An alanine with an exposed backbone sits on a strand of the amino acid-binding ACT domain protein from Vulcanisaeta, in a site lined with leucines and flanked by helices bearing charged residues. A nanobody was varied against this site. All structures and binding effects described here were predicted, not measured.

Target: MSTGANFLRMIEDMQRLFTKLYDLAMTIQGGVFIIHVAIPNEPGTLGRVLTTIEAATGLNLLLAYAYGWPGEAIGYALLVYPAGNSDEMGKKLVEASKSAGAIILGAYKIENKML

Starting nanobody: QVQLQESGGGLVQAGGSLRLSCTTSGFYFGVQAVSWFRQAPGEEREFVGAIAEWFGNTYYADSVKGRFTISRDNAKNTFYLQMNSLKTEDTAVYYCAASDIYVLNVASESRYDWWGQGTQVTVSS

A model of the two together, with the target as the first chain:
Amino acid sequence: MSTGANFLRMIEDMQRLFTKLYDLAMTIQGGVFIIHVAIPNEPGTLGRVLTTIEAATGLNLLLAYAYGWPGEAIGYALLVYPAGNSDEMGKKLVEASKSAGAIILGAYKIENKML
Amino acid sequence: QVQLQESGGGLVQAGGSLRLSCTTSGFYFGVQAVSWFRQAPGEEREFVGAIAEWFGNTYYADSVKGRFTISRDNAKNTFYLQMNSLKTEDTAVYYCAASDIYVLNVASESRYDWWGQGTQVTVSS
Repeated sequence: MSTGANFLRMIEDMQRLFTKLYDLAMTIQGGVFIIHVAIPNEPGTLGRVLTTIEAATGLNLLLAYAYGWPGEAIGYALLVYPAGNSDEMGKKLVEASKSAGAIILGAYKIENKML
Repeated sequence: QVQLQESGGGLVQAGGSLRLSCTTSGFYFGVQAVSWFRQAPGEEREFVGAIAEWFGNTYYADSVKGRFTISRDNAKNTFYLQMNSLKTEDTAVYYCAASDIYVLNVASESRYDWWGQGTQVTVSS
């Protein structure tokens, strides 16, 4: 597969991801939190991280997208949670993610206000 | 290119067992959710069960709980639907569906971007 074909596949994957993110942000009461994390690229690690976050916060994971290259030591993920009406839950989410062993690359809130 | 291929369908007597397979390929970081749906003639397609990769959680429709089990191989590119204690009501075309993006509500067809062609399961009395 040529370099151009790899680039087009990446664009298609991003389009699918953004469509799902938009739908969540516009339908979830209070909007969503998105955290962007780096984690060890080892079998089972993302699952353990997600389980730890759920236990600490009580939040249901709405969406997750994991990416990276085979053989790299570090993998990445976008994790999406309901924001509700509490910015304090966002701080709790970030702290739970760190405690689960994730490195926080970014944390964002998207509110579902009519544009 | 992402591809899904079902296999293992066939004819089986009521009370018997059958194992379906779904082989996945073309995912960059691997498949994140796999589900099975089925459609009997003249009916809408219905959710059978799903597995979410990183939680290890499985989910099942009430009609199949206790009889069907979803699992995967060590390489995580083939997923199985073990169907035990089969009933004539289980007769249908069975589809596997997959996504590399986990989205809540794994029973919804709209959460899956790729689908297999289907494999026929026929349960005779």

Numbering is sequential along each chain, rather than by an antibody scheme. Initially, the binder's CDR3 paired with the target's backbone at Leu62 and Ala64, CDR2 covered the patch around target Leu50, and CDR1 lay near target Arg9 and Tyr67.

## Variant 1

Asp100Glu, in CDR3, was expected to hurt greatly relative to the start. The aspartate had formed a salt bridge with target Arg16 while close to the like-charged target Asp13. With glutamate, no reliable binding arrangement emerged; a longer acid may fit poorly between those charges.

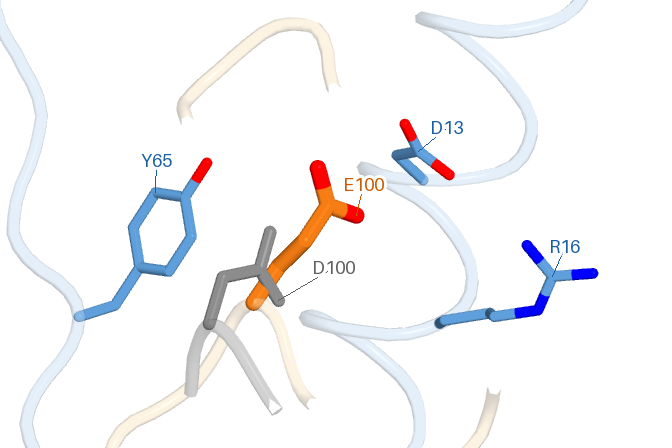
Asp100Glu with target Asp13, Arg16 and Tyr65, showing the old side chain in gray, the new in orange and target residues in blue. Dashes in these pictures mark polar contacts in a single prediction; the text counts only contacts that most of the models share.

## Variant 2

Asn57Arg+Arg111Thr was expected to help and became the best design so far. In CDR2, Asn57 had lacked a steady partner, whereas arginine formed a salt bridge with target Glu54. In CDR3, Arg111 had only grazed target Lys20; now the backbones of Thr111 and Ser110 hydrogen-bonded to it. Better charge matching at either helix could explain the gain.

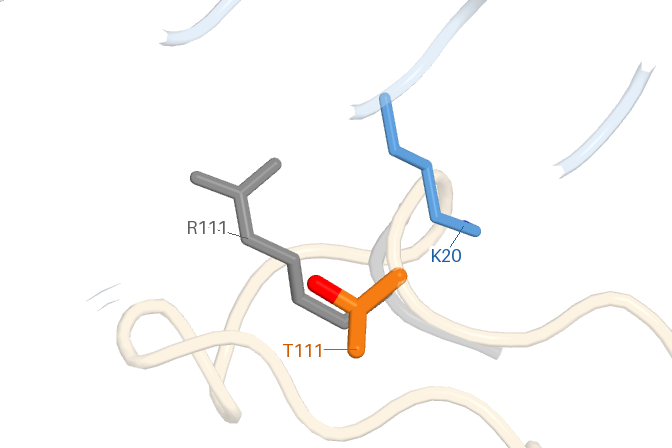
Arg111Thr beside target Lys20.

## Variant 3

Arg57Ile+Ser110Asp was expected to hurt badly, and the complex could not be modelled with confidence. Isoleucine cannot replace arginine's salt bridge to target Glu54, but changing Ser110, whose backbone had bonded to target Lys20, may also have contributed.

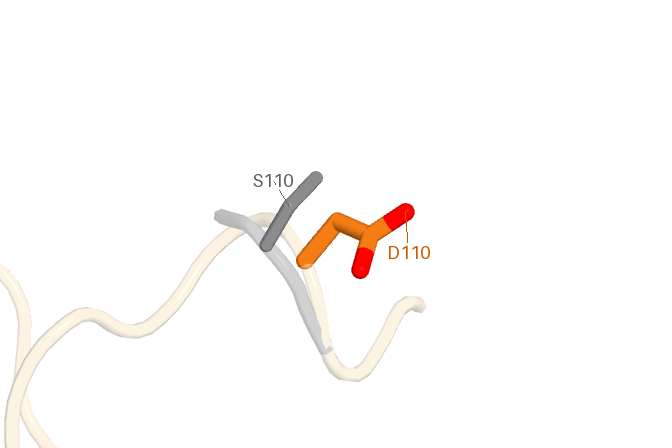
Ser110Asp, with no target residue near enough to draw.

## Variant 4

Together, Phe55Gln+Asp113Glu were expected to hurt. Position 55 in CDR2 traded hydrophobic contact with target Leu50 and Leu61 for a hydrogen bond to Glu54, and binder Trp54 shifted from target Leu46, Ala64 and Ala66 toward Leu61. In CDR3, Glu113 kept the salt bridge to target Lys20 but lost that to Arg16. Either mutation could be responsible.

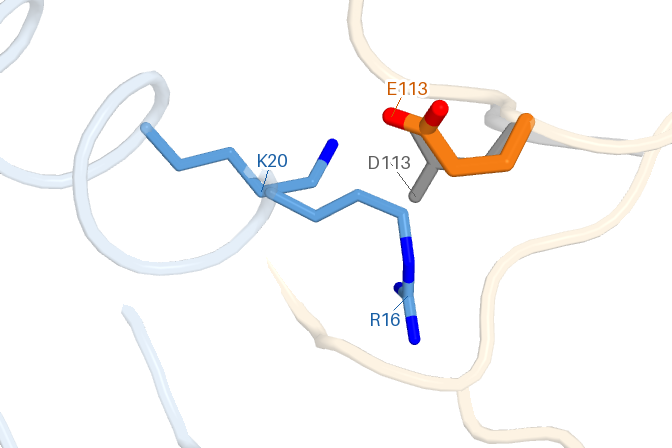
Asp113Glu with target Arg16 and Lys20.

## Variant 5

The CDR3 mutation Ser99Gln was expected to help, and it was carried forward. Serine had brushed target Lys20, glutamine found no steady partner, and the backbone bonds from binder Ser110 and Thr111 to that lysine disappeared. These contacts do not explain the gain.

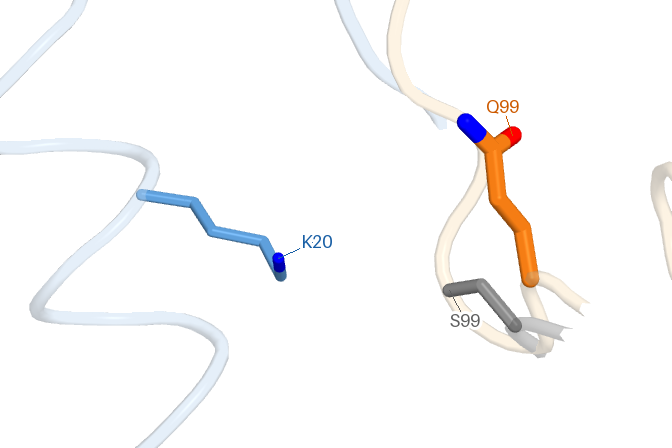
Ser99Gln near target Lys20.

## Variant 6

In CDR1, Gly26Glu was expected to hurt. Glycine's backbone hydrogen bond to target Arg9 vanished and glutamate made no lasting contact, although binder Tyr28 gained a bond to the backbone of target Gly68. Glycine may permit a loop shape that glutamate resists.

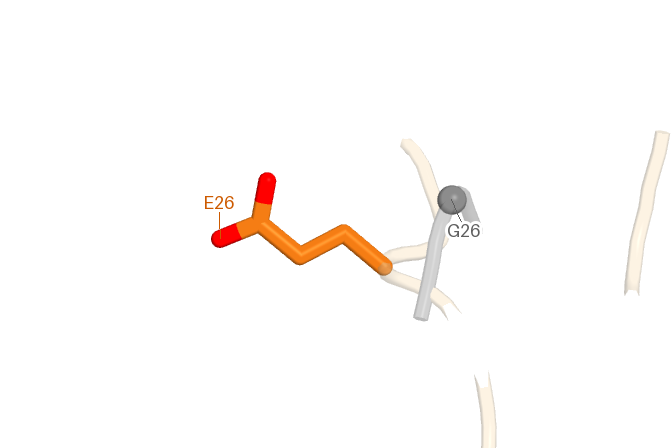
Gly26Glu, with no target residue within drawing range.

## Variant 7

Tyr102Gly+Thr111Val was expected to hurt severely. Tyr102 in CDR3 had rested against target Leu61, Leu63 and Ala64 and paired with the alanine's backbone, while Thr111 had hardly reached target Lys20. The variant could not be placed reliably. Replacing a ring with flexible glycine is the likelier cause, though it was not tested alone.

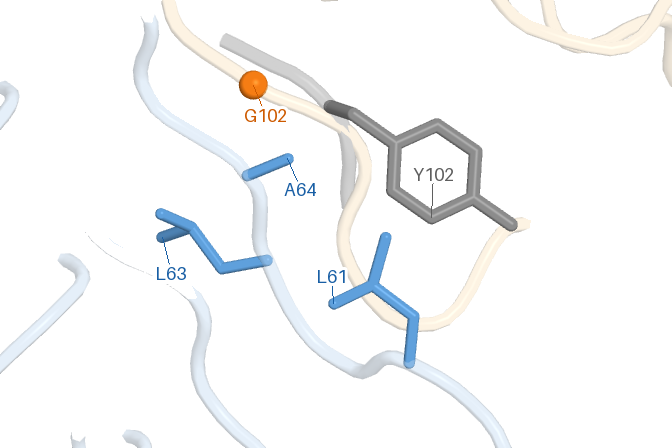
Tyr102Gly with target Leu61, Leu63 and Ala64.

## Variant 8

Val103Trp+Thr111Gln, both in CDR3, was expected to hurt greatly and left the binding arrangement uncertain. Val103 had lain against target Lys20, which Thr111 only skimmed. Tryptophan may be too bulky here, but its effect cannot be separated from glutamine's.

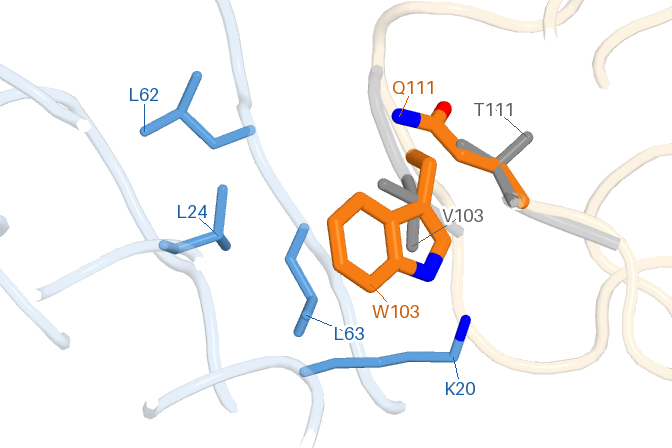
Val103Trp+Thr111Gln among target Lys20, Leu24, Leu62 and Leu63.

## Variant 9

The combination Arg57Asn+Tyr102Leu+Leu104Ala was expected to hurt badly, with no dependable complex to inspect. It removed the charge facing target Glu54, the ring against target Leu61 and Leu63, and most of the side chain beside target Leu62. These losses may have added up.

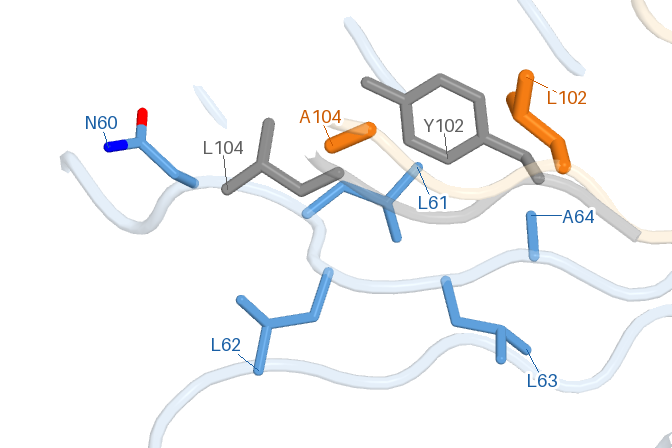
Tyr102Leu+Leu104Ala along target Asn60 through Ala64.

## Variant 10

Tyr28Thr+Trp54Phe was expected to help, making it the best design so far. In CDR1, Tyr28 had leaned on target Trp69 and Pro70; threonine only brushed Arg9, Asp13 and Trp69, while binder Phe29 gained contact with that tryptophan. In CDR2, Phe54 kept target Leu46, Leu50, Ala64 and Ala66 but lost Gly47. The smaller threonine may have let Phe29 settle, though neither mutation was isolated.

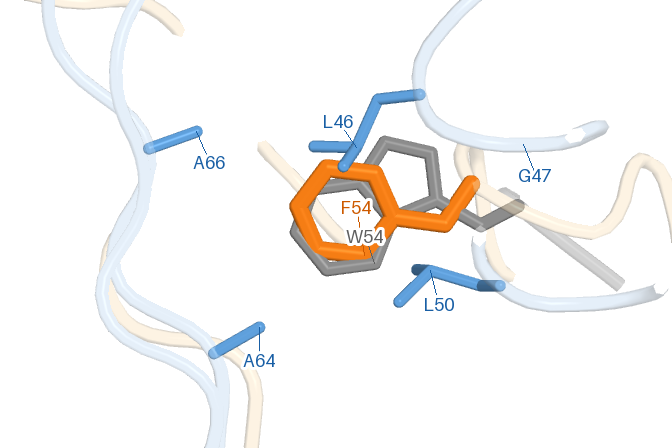
Trp54Phe with target Leu46, Gly47, Leu50, Ala64 and Ala66.

## Variant 11

Phe54Trp+Phe55Ser+Leu104Ser was expected to help, and all three were kept. Ser55 gave up phenylalanine's contacts with target Leu50 and Leu61. The restored Trp54 covered those leucines along with target Thr51 and Glu54, leaving Leu46, Ala64 and Ala66, perhaps because its smaller neighbor made room. Ser104 retained leucine's contact and backbone pairing with target Leu62, an interaction that needs no large side chain.

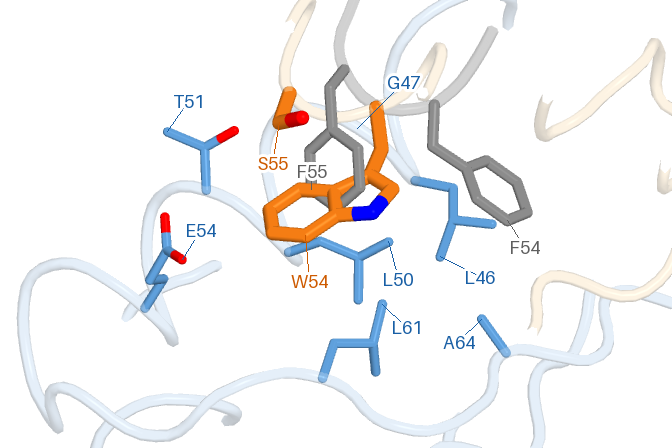
Phe54Trp+Phe55Ser with target residues including Leu50, Thr51, Glu54 and Leu61.

## Variant 12

Within CDR3, Tyr102His+Ser104Leu+Ser110Glu was expected to hurt severely and gave no trustworthy placement. Leu104 had been accommodated earlier, and Ser110 had scarcely met target Lys20. The smaller, more polar histidine may suit target Leu61 and Leu63 poorly, although an acid at binder position 110 remains a suspect too.

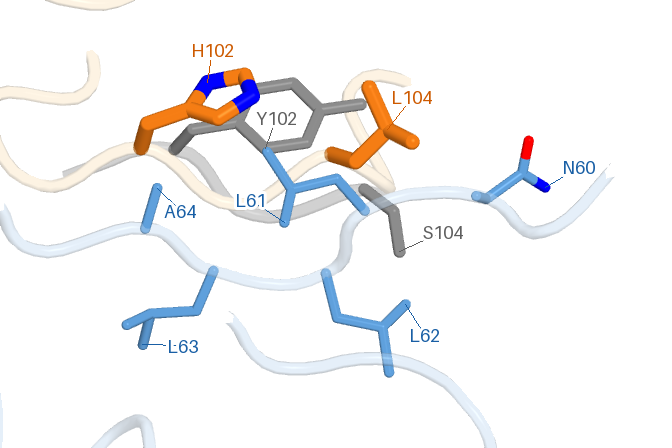
Tyr102His+Ser104Leu beside target Asn60 through Ala64.

## Variant 13

On its own, Asp113Trp was expected to hurt. Tryptophan lay against target Arg16 and Lys20 but could not reproduce aspartate's salt bridges to them. Binder Trp54 and Ile101 also lost touch with target Thr51 and Lys20, respectively, while binder Ser110 regained its bond to the lysine. Charge appears more useful here than bulk.

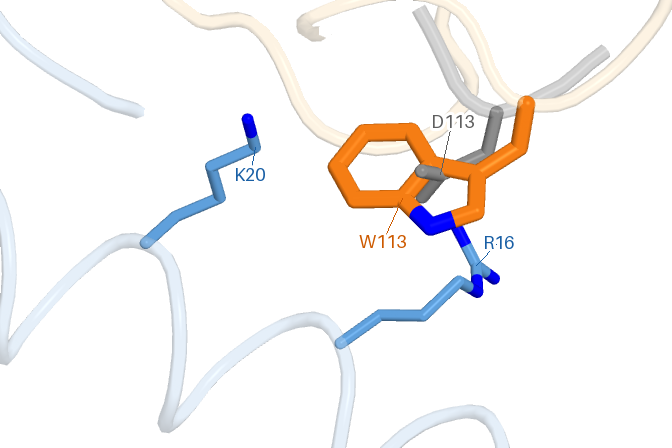
Asp113Trp with target Arg16 and Lys20.

## Variant 14

Trp54His+Tyr102Asn was expected to hurt greatly, and no convincing complex resulted. Tryptophan had covered target Leu50, Thr51, Glu54 and Leu61, and tyrosine the adjacent strand. Smaller polar side chains probably match this leucine-rich surface poorly.

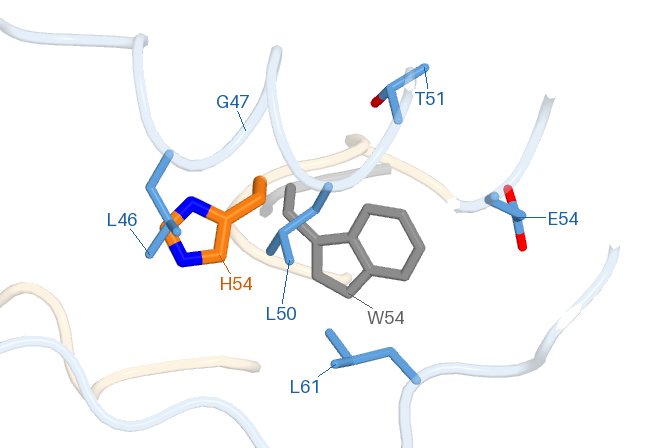
Trp54His, laid onto the earlier design's pose, with target residues including Leu50, Thr51, Glu54 and Leu61.

## Variant 15

Ile101Leu+Tyr102Phe+Thr111Val was expected to hurt by a wide margin. Leu101 retained contact with target Arg16, Leu17, Lys20, Leu63 and Tyr65, and Val111 kept a backbone bond to Lys20. Phe102 still paired with target Ala64 and touched Leu61, but no longer nestled against Leu63 or Ala64. Binder Trp114 lost target Arg16, while binder Val103 gained Leu63. Such modest shifts only partly explain so large a decline.

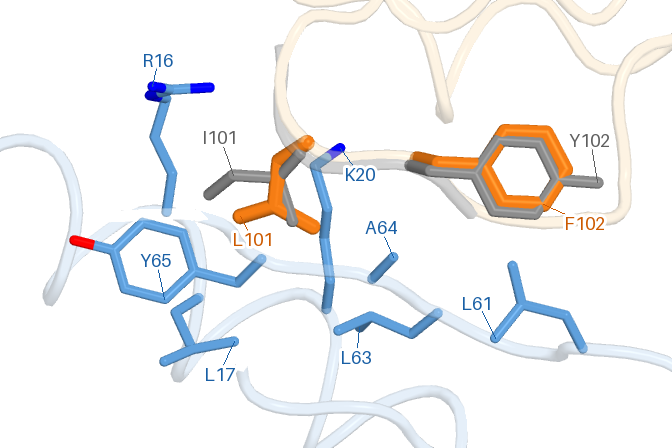
Ile101Leu+Tyr102Phe with target residues including Leu17, Leu61, Leu63 and Tyr65.

## Variant 16

Phe29Met+Tyr112Phe was expected to make little difference and was not kept. In CDR1, methionine touched target Tyr65 in place of Ala66, Tyr67 and Gly68, while position 112 in CDR3 had no steady partner either way. Binder Trp54 lost target Thr51 and Glu54. Methionine's new contact may have offset the losses.

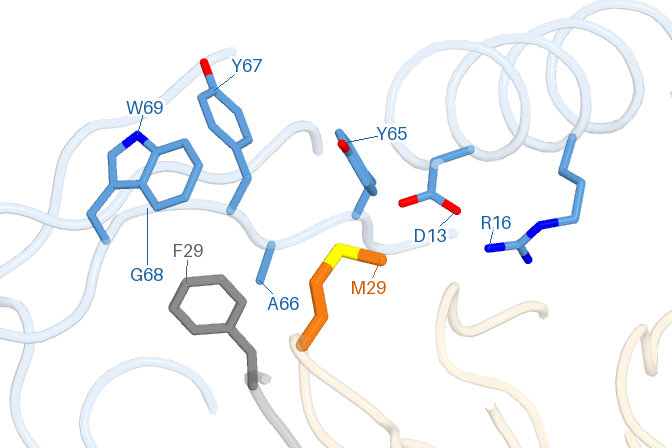
Phe29Met with target Asp13, Arg16 and Tyr65 through Trp69.

## Variant 17

Tyr102Leu+Ser104Ala was expected to hurt badly. Backbone pairing with target Ala64 and Leu62 survived, but Leu102 no longer reached target Leu61 or Leu63, and binder Trp54 lost target Glu54 and Leu61. This suggests that strand pairing is insufficient without side chains covering the neighboring leucines.

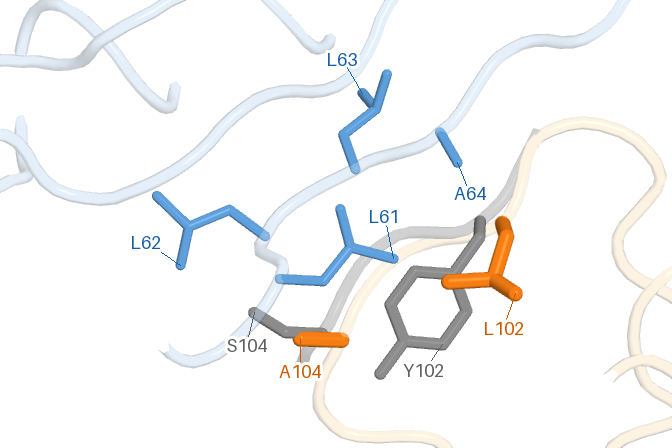
Tyr102Leu+Ser104Ala along target Leu61 through Ala64.

## What the predictions favor

Variant 11 was the best overall, predicted to bind far better than the start. It carried Tyr28Thr+Phe55Ser+Asn57Arg+Ser99Gln+Leu104Ser+Arg111Thr.

Final nanobody: QVQLQESGGGLVQAGGSLRLSCTTSGFTFGVQAVSWFRQAPGEEREFVGAIAEWSGRTYYADSVKGRFTISRDNAKNTFYLQMNSLKTEDTAVYYCAAQDIYVSNVASESTYDWWGQGTQVTVSS

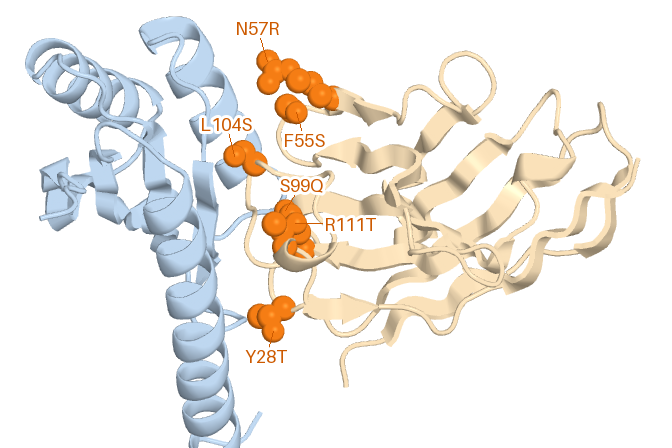
The final complex, with the target pale blue, the binder pale orange and side chains that differ from the start as orange spheres.

The predictions favor a CDR3 that pairs with target Ala64 and Leu62 through binder positions 102 and 104. Serine suffices at 104, but 102 appears to need tyrosine: every replacement fared far worse, though always alongside other mutations. Binder Ile101 supplies hydrophobic contact between the target's helix and strand, Trp54 covers target Leu50 and Leu61 with a small neighbor at 55, and a hydrophobic residue at binder position 29 meets the strand's far end.

Around this core, they favor short acids at binder positions 100 and 113 facing target Arg16 and, for 113, Lys20, plus arginine at 57 facing target Glu54. They also prefer binder Gln99, for unclear reasons. They disfavor lengthening Asp100, trading the charge of Asp113 for bulk and putting glutamate at 26. Less certainly, since these came in combinations, they disfavor a bulky residue at 103, an acid at 110 and smaller polar replacements for the rings at 54 and 102.